# Mutations at a nanobody interface with a Saccharomonospora protein

The starting design is a 117-residue nanobody set against a putative transcriptional regulator from Saccharomonospora. All structures and changes in binding described here come from computation, not experiment.

Target sequence: METSQLLKGVLDLAVLAVLRHDDGYGYDVVRRLRQAGLDDVGDASVYGTLRRLYKAGLLTTYVVASEEGPHRKYYGLNELGRERLAGSVKTWRGFAATMERLLGENS

Starting nanobody sequence: QVQLVESGGGLVQPGGSLRLSCAASRSSSIMLIAGWYRQAPGKERESVASHDAEGDTIYADSVKGRFTISRDNAKNTVYLQMNSLKPEDTAVYYCTTEWKGEEGSSWGQGTQVTVSS

Predicted structure:
Amino acid sequence: METSQLLKGVLDLAVLAVLRHDDGYGYDVVRRLRQAGLDDVGDASVYGTLRRLYKAGLLTTYVVASEEGPHRKYYGLNELGRERLAGSVKTWRGFAATMERLLGENS
Amino acid sequence: QVQLVESGGGLVQPGGSLRLSCAASRSSSIMLIAGWYRQAPGKERESVASHDAEGDTIYADSVKGRFTISRDNAKNTVYLQMNSLKPEDTAVYYCTTEWKGEEGSSWGQGTQVTVSS
Repeated sequence: METSQLLKGVLDLAVLAVLRHDDGYGYDVVRRLRQAGLDDVGDASVYGTLRRLYKAGLLTTYVVASEEGPHRKYYGLNELGRERLAGSVKTWRGFAATMERLLGENS
Repeated sequence: QVQLVESGGGLVQPGGSLRLSCAASRSSSIMLIAGWYRQAPGKERESVASHDAEGDTIYADSVKGRFTISRDNAKNTVYLQMNSLKPEDTAVYYCTTEWKGEEGSSWGQGTQVTVSS
């Protein structure tokens, strides 16, 4: 398993999870990921993930009109995105339980 | 706060071109998003273009295909290339930006663009 594929898979799930609660613009998603403890994730990686998830049909986008600053593109989960998140959470929990058994057998 | 200075406005004939610049006078941060607004006399301020941190651009329908927003992050400068100018483009043009680690938007003082024969 290549490190880049693992990181990509983890970041996809994390971005979907962040957007589950509230829609967000690109930097807002970055901030929320870091607040959750993913401090090592770069801005560009998050932006690339948002674009990839959007192109995969998992996100909607819209522009928030404002007189108080630049217009921003927001991302939200669509129904397919919510389904992908739910399935991915189940897969992750099964994987994590297996890994915990393998890694914690001597502790 | 970041201070913004617009330049490049002026008087131009219909069909002409102008390039507006917006330079941050002092900044120790990274520009997240930039935009241009305009306000004609007696009208509400309207968004013209924005260039977000992801590299995506958003244009008002009235300027799409004629205006191009760009930015030079090394110089902390935002540009608006305005081609095929029309009398309806006459307005004061304002630059606005948001910066990493700072609250809210910074605004320039505006630069006048006049399109008249």

Numbering is sequential along each chain, rather than by an antibody scheme. The nanobody's framework residues Tyr37, Ser47 and Trp107, with Thr96 and Ser105 of CDR3, surround a target loop spanning Ser66 to His71. CDR2 lies against the target's helical Tyr47 and Arg51 and its strand residues Val63, Lys73 and Tyr75. In CDR1, Leu32 meets target Tyr27, and Ile33 meets target Pro70 and Arg72. From CDR3, Glu98 and Lys100 form salt bridges with target Arg72 and Asp43, respectively.

Each design is made from, and compared with, the best so far, called the parent. Mutations are always in the nanobody.

## 1. Ala53Ile and Gly101Arg

The interface after Ala53Ile and Gly101Arg is predicted to be less stable. In the parent, Ala53 rests on target Tyr47, while Gly101 in CDR3 has no lasting contact. The mutations add hydrophobic bulk and positive charge, but the variant cannot be placed reliably, and neither can be blamed individually.

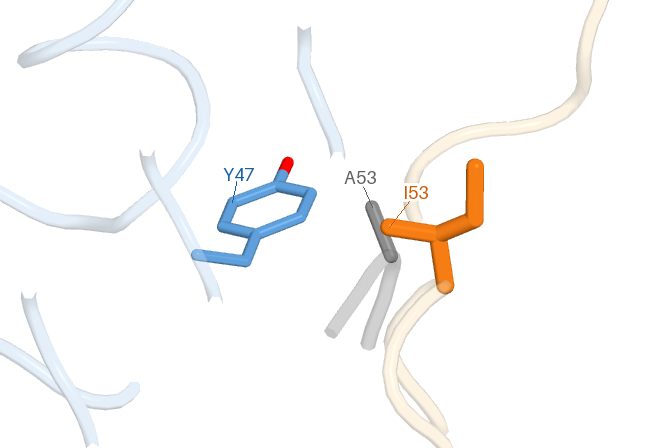
Ala53Ile beside target Tyr47, with the old side chain gray, the new one orange and target residues blue, as in all close-ups. These views use one predicted model apiece and draw its polar contacts as dashes; the discussion ignores those that don't recur across predictions.

## 2. Glu54Lys and Glu98Lys

With Glu54Lys and Glu98Lys, predicted binding goes down. Glu54 lies against target Tyr47 and Tyr75, hydrogen bonding to Tyr75 and, through its backbone, to Arg51; Glu98 pairs with target Arg72. No dependable complex emerges. Both reversals put positive charge near arginines, so repulsion is plausible, although their effects cannot be separated.

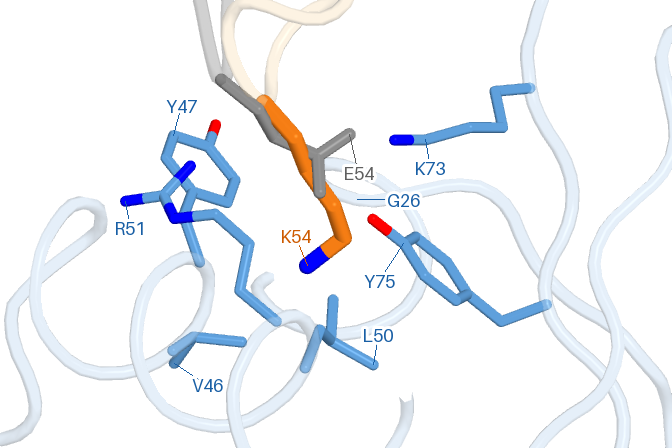
Glu54Lys, overlaid on the parent's pose, near target Tyr47, Arg51, Lys73 and Tyr75.

## 3. Ser50Tyr

Ser50Tyr likely disfavors complex formation. Ser50 of CDR2 only grazes target His71, and the variant's placement is uncertain. There may be too little room for an aromatic ring beside the target loop.

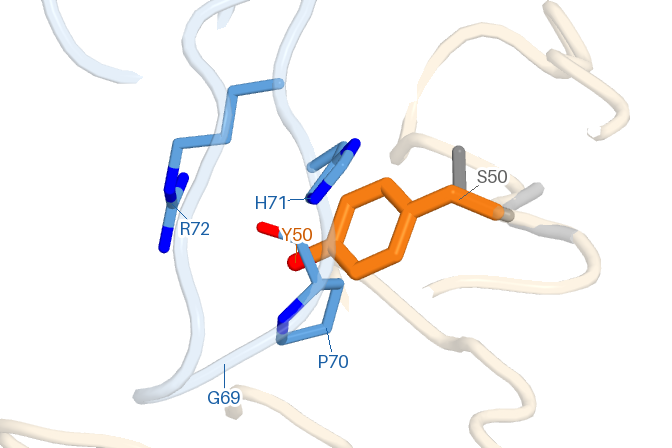
Ser50Tyr, overlaid on the parent's pose, beside target Gly69 to Arg72.

## 4. Thr97Gly

The Thr97Gly variant shows improved predicted binding and becomes the parent. Thr97 in CDR3 has no consistent target contact, and glycine merely brushes target Pro70, which hardly explains the gain. Removing a branched side chain may let the neighboring backbone settle around the target loop.

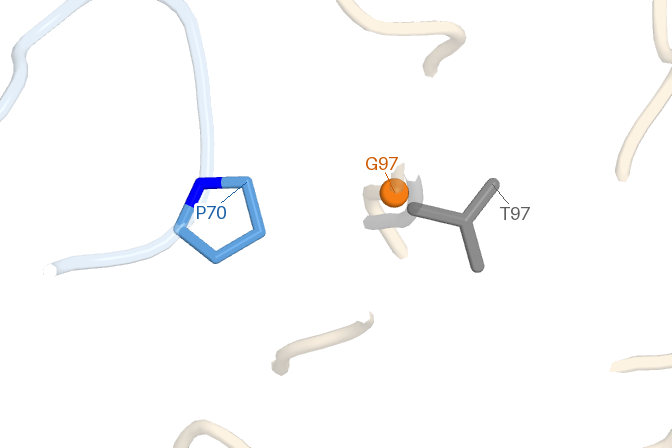
Thr97Gly near target Pro70.

## 5. Ser50Ile and Ser105Ile

The variant with Ser50Ile and Ser105Ile is dropped, as it is expected to bind worse. In the current parent, Ser50 and Ser105 hydrogen bond to the backbone of target His71 and Glu68, respectively. Isoleucine's side chain can make neither bond, and no clear binding arrangement is found. Either mutation, or both, could be responsible.

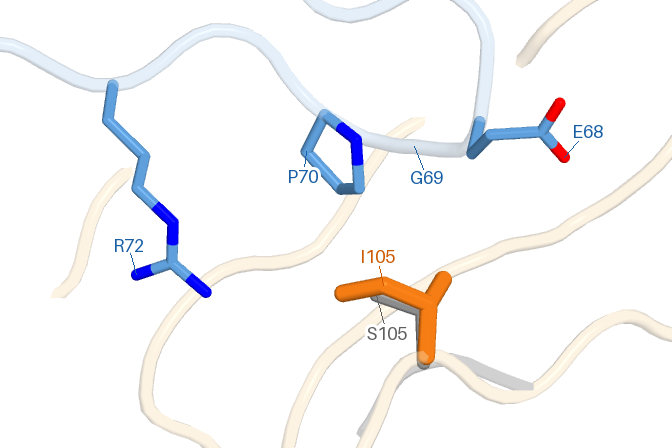
Ser105Ile beside target Glu68, Gly69, Pro70 and Arg72.

## 6. Thr96Leu

The modelled interface after Thr96Leu is much less stable. Thr96 fits against target Gly69 and Pro70, whereas the leucine variant finds no convincing position. Because glycine lets a partner approach the backbone closely, this spot may leave little space for a longer side chain.

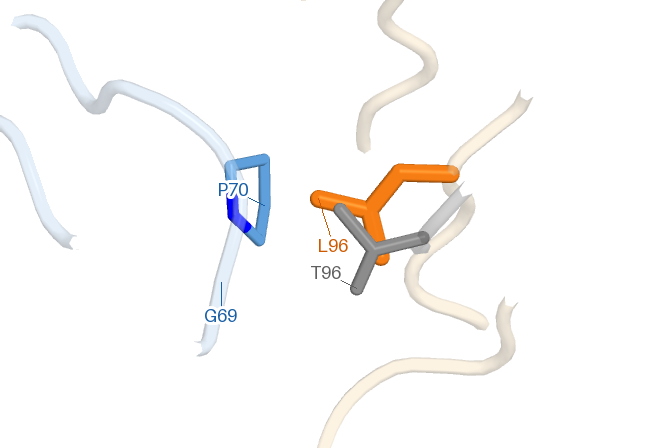
Thr96Leu against target Gly69 and Pro70.

## 7. Thr96Tyr

With Thr96Tyr, computed binding falls sharply. Threonine's contacts with target Gly69 and Pro70 again give way to an ill-defined complex. Tyrosine retains a hydroxyl but is far larger, suggesting that size is the difficulty it shares with leucine.

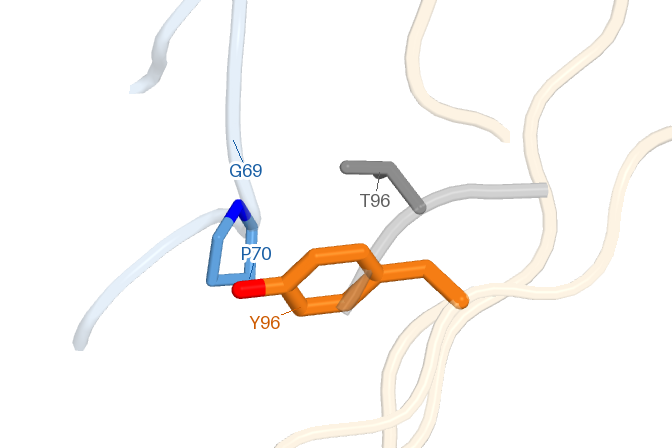
Thr96Tyr against target Gly69 and Pro70.

## 8. Glu54Gly

Glu54Gly is predicted to favor complex formation and is carried forward. Glutamate's packing on target Tyr47 and Tyr75 and its hydrogen bond to Tyr75 disappear, leaving glycine with a backbone hydrogen bond to target Arg51.

Nanobody Asp56 takes over the bond to target Tyr75 while losing its salt bridge with Lys73, and nanobody Ile58 now packs against that lysine. Farther away, nanobody Trp107 loses a hydrogen bond to the target's Glu68 backbone. Removing the side chain may allow CDR2 a better overall fit.

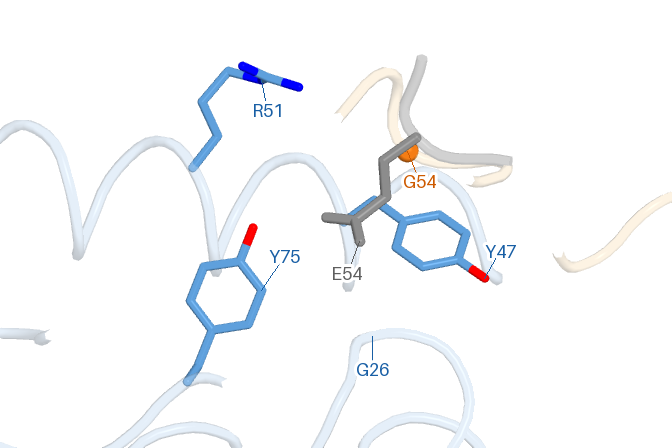
Glu54Gly among target Gly26, Tyr47, Arg51 and Tyr75.

## 9. Gly55Arg

The Gly55Arg variant shows reduced binding in the prediction. Gly55 lightly contacts target Arg51, while arginine makes no persistent contact. Repulsion between the two arginines, or the loss of glycine's flexibility in CDR2, could account for this.

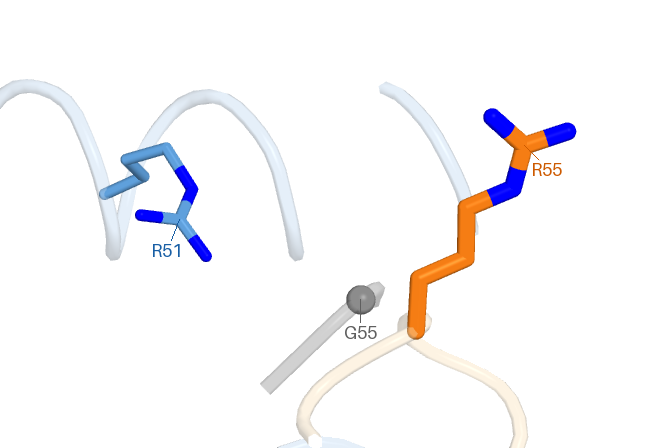
Gly55Arg near target Arg51.

## 10. Asp56Gln and Thr96Leu

The design combining Asp56Gln and Thr96Leu is set aside, with far weaker predicted binding. Asp56 now forms a salt bridge with target Arg51, packs against Lys73 and hydrogen bonds to Tyr75; Thr96 still meets target Gly69 and Pro70. The variant has no trustworthy placement. Glutamine removes a complementary charge, but Thr96Leu was already very unfavorable alone, so glutamine's contribution is unknown.

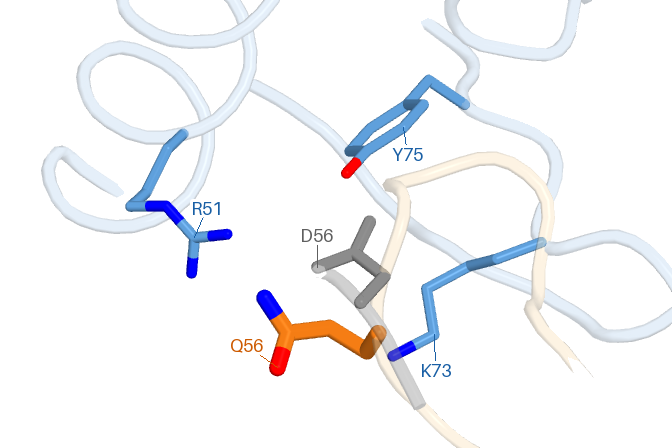
Asp56Gln, overlaid on the parent's pose, near target Arg51, Lys73 and Tyr75.

## 11. Ala53Ile and Ser105Tyr

The interface after Ala53Ile and Ser105Tyr is computed to be more stable, making this the new parent. Ile53 reaches target Tyr27 as well as the Tyr47 that alanine touched. Where Ser105 had come to only skim target Glu68, Gly69 and Pro70, tyrosine packs against all three and hydrogen bonds to Arg72.

Nanobody Asp52 and Asp56 both gain packing on target Tyr47, and Asp52 also hydrogen bonds to it, while nanobody Lys100 leaves target Tyr27. Both larger side chains plausibly cover previously unused surface, but the credit cannot be divided. Ile53, also present in design 1, is evidently acceptable in this setting.

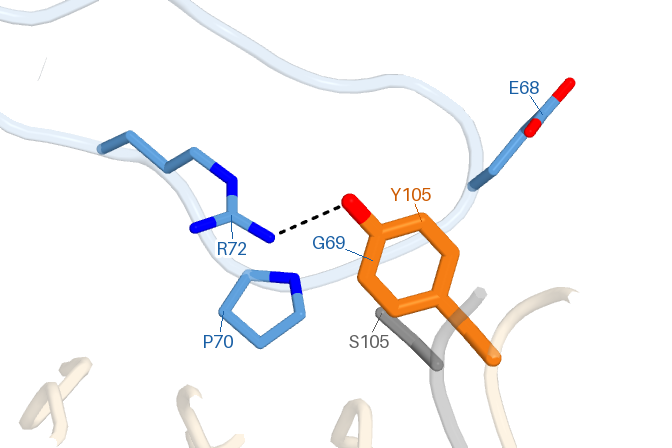
Ser105Tyr beside target Glu68, Gly69, Pro70 and Arg72.

## 12. Asp52His

With Asp52His, expected binding drops steeply. Asp52 in CDR2 packs against and hydrogen bonds to target Tyr47, and the variant yields no reliable complex. Histidine can form hydrogen bonds, but its ring may not reproduce the geometry or charge of a short carboxylate.

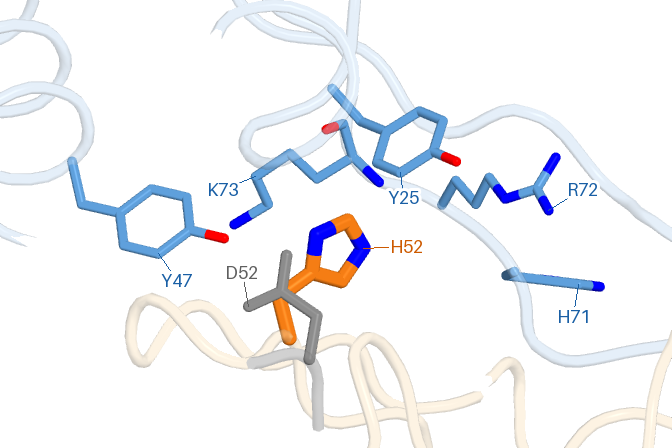
Asp52His among target Tyr25, Tyr47, His71, Arg72 and Lys73.

## 13. Gly54Val

Gly54Val likely works against complex formation. Valine keeps the backbone hydrogen bond to target Arg51 and adds packing on Gly26 and Tyr47, and nanobody Lys100 returns to target Tyr27. However, nanobody Asp52 loses both its interactions with target Tyr47, and Ile53 loses target Tyr27. As with glutamate, a side chain here seems to cost its neighbors more than it contributes.

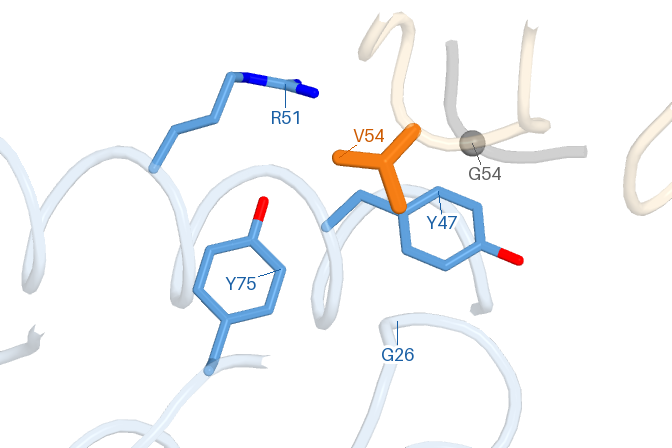
Gly54Val among target Gly26, Tyr47, Arg51 and Tyr75.

## 14. Asp56Trp

The Asp56Trp variant shows greatly reduced predicted binding. Aspartate engages target Tyr47, Arg51, Lys73 and Tyr75, whereas tryptophan retains only the packing on Lys73. Nanobody Asp52 also loses its hydrogen bond to target Tyr47, and Ile53 its contact with target Tyr27. A large neutral ring appears ill suited to this polar, positively charged patch.

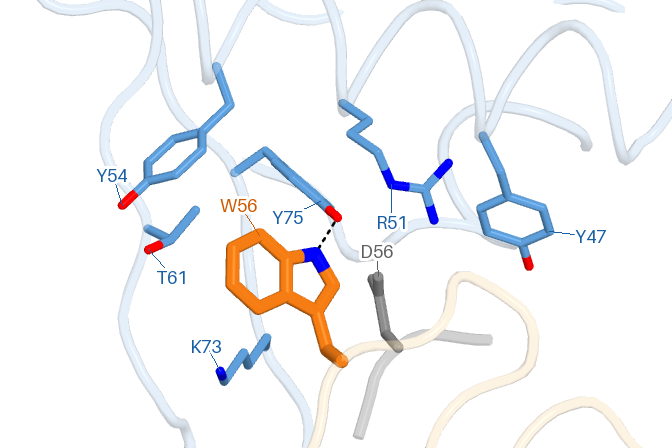
Asp56Trp among target Tyr47, Arg51, Tyr54, Thr61, Lys73 and Tyr75.

## 15. Asp52Thr

The Asp52Thr variant is discarded, since it is modelled to bind far worse. The parent's packing and hydrogen bond at target Tyr47 give way to an uncertain arrangement. Threonine is close to aspartate in size, so charge or hydrogen-bond geometry may matter more than bulk.

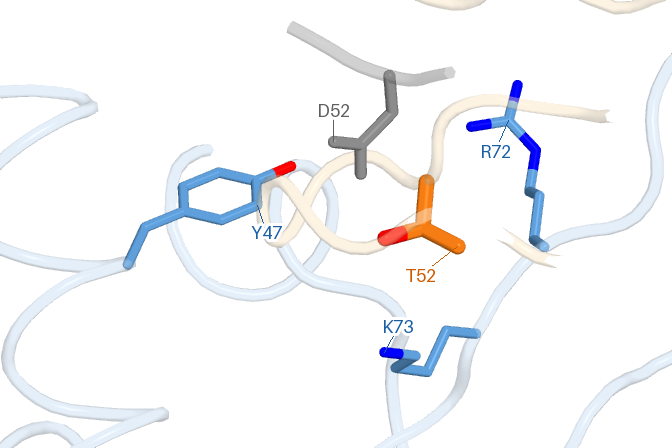
Asp52Thr, overlaid on the parent's pose, near target Tyr47, Arg72 and Lys73.

## 16. Gly35Ile

The predicted interface after Gly35Ile is far less stable. Gly35 in CDR1 has only glancing contact with target Pro70, and the variant cannot be positioned with confidence. Glycine may provide the hollow that the target loop occupies, which isoleucine would fill.

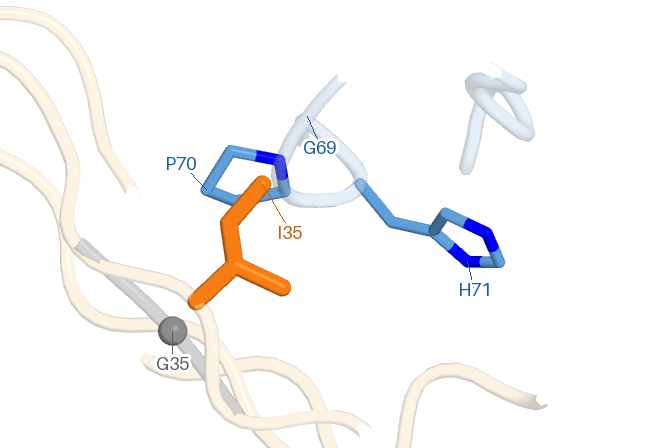
Gly35Ile, overlaid on the parent's pose, beside target Gly69, Pro70 and His71.

## 17. Asp52Ser

With Asp52Ser, modelled binding declines greatly. Serine still packs against target Tyr47 but lacks aspartate's hydrogen bond to it. That even a small polar replacement is so costly suggests a need for the carboxylate itself.

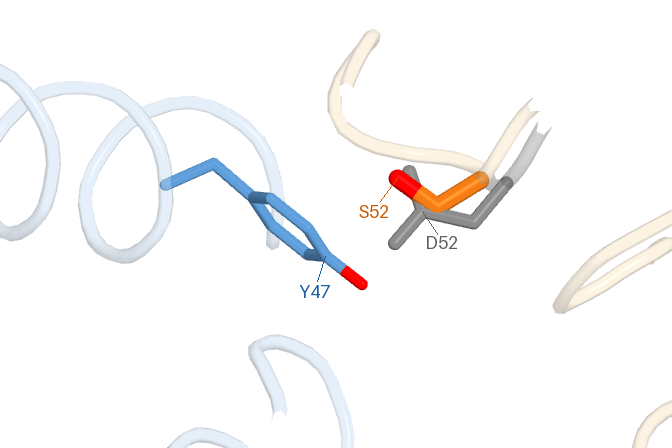
Asp52Ser beside target Tyr47.

## 18. Asp56Tyr

Asp56Tyr is expected to disfavor complex formation strongly. Like tryptophan, tyrosine touches only target Lys73, giving up the Arg51 salt bridge, Tyr75 hydrogen bond and Tyr47 packing. Nanobody Asp52 parts from target Tyr47, and Ile53 from target Tyr27. A hydroxyl on a long ring apparently cannot stand in for a compact negative charge.

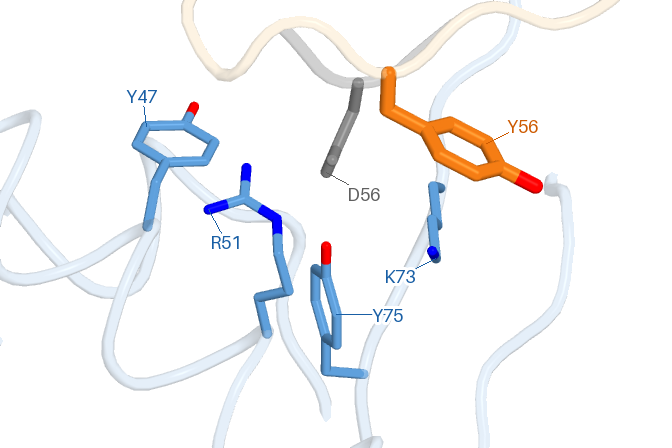
Asp56Tyr among target Tyr47, Arg51, Lys73 and Tyr75.

## 19. Asp52Phe and Tyr105Ala

The variant with Asp52Phe and Tyr105Ala shows much weaker computed binding. Phenylalanine cannot make Asp52's hydrogen bond to target Tyr47, and alanine removes the side chain that covers target Glu68 to Pro70 and bonds to Arg72. No credible complex results. Since every single replacement of Asp52 was very unfavorable, the cost of Tyr105Ala remains unresolved.

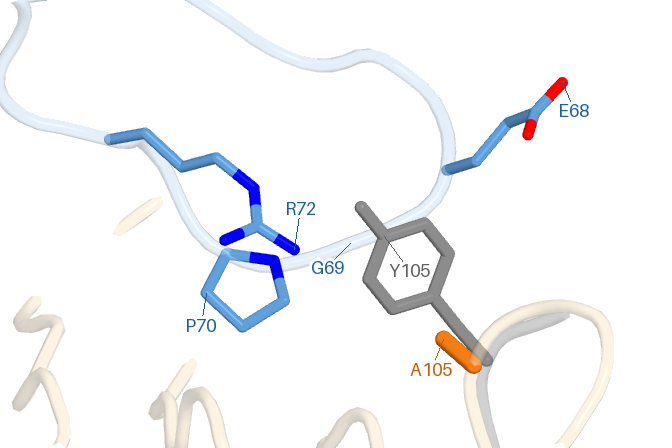
Tyr105Ala, overlaid on the parent's pose, beside target Glu68, Gly69, Pro70 and Arg72.

## The resulting design and what the target favors

Design 11 is the best overall, carrying Ala53Ile, Glu54Gly, Thr97Gly and Ser105Tyr. Its predicted binding is far better than that of the starting nanobody, although the modelled interface is only moderately certain.

Final nanobody sequence: QVQLVESGGGLVQPGGSLRLSCAASRSSSIMLIAGWYRQAPGKERESVASHDIGGDTIYADSVKGRFTISRDNAKNTVYLQMNSLKPEDTAVYYCTGEWKGEEGYSWGQGTQVTVSS

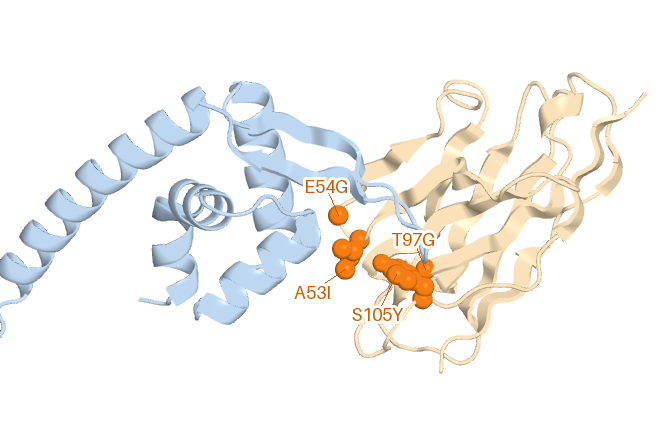
The whole final complex, with the target pale blue, the nanobody pale orange and side chains that differ from the start as orange spheres.

At the target's Tyr47, Arg51, Lys73 and Tyr75, the predictions favor short acidic side chains: nanobody Asp52 for its hydrogen bond to the first, and Asp56 for its links to all four. They prefer glycine at nanobody positions 54 and 55. Hydrophobic side chains flank this polar center, with nanobody Leu32 and Ile53 on target Tyr27, and Ile58 on target Val63 and His71 to Lys73.

Around the target's Ser66 to His71 loop, the predictions favor small nanobody residues: Gly35, Ser50, Thr96 and Gly97. Tyr37 and Trp107 of the framework bind the loop's backbone, while Glu98 pairs with target Arg72. Tyrosine at nanobody position 105 offers both packing and a hydrogen bond, though its benefit appears only together with Ile53.

The changes to avoid, on these predictions, are replacing Asp52, putting aromatic rings at 56, adding bulk at 35, 50, 54 or 96, and introducing positive charge opposite the target's arginines.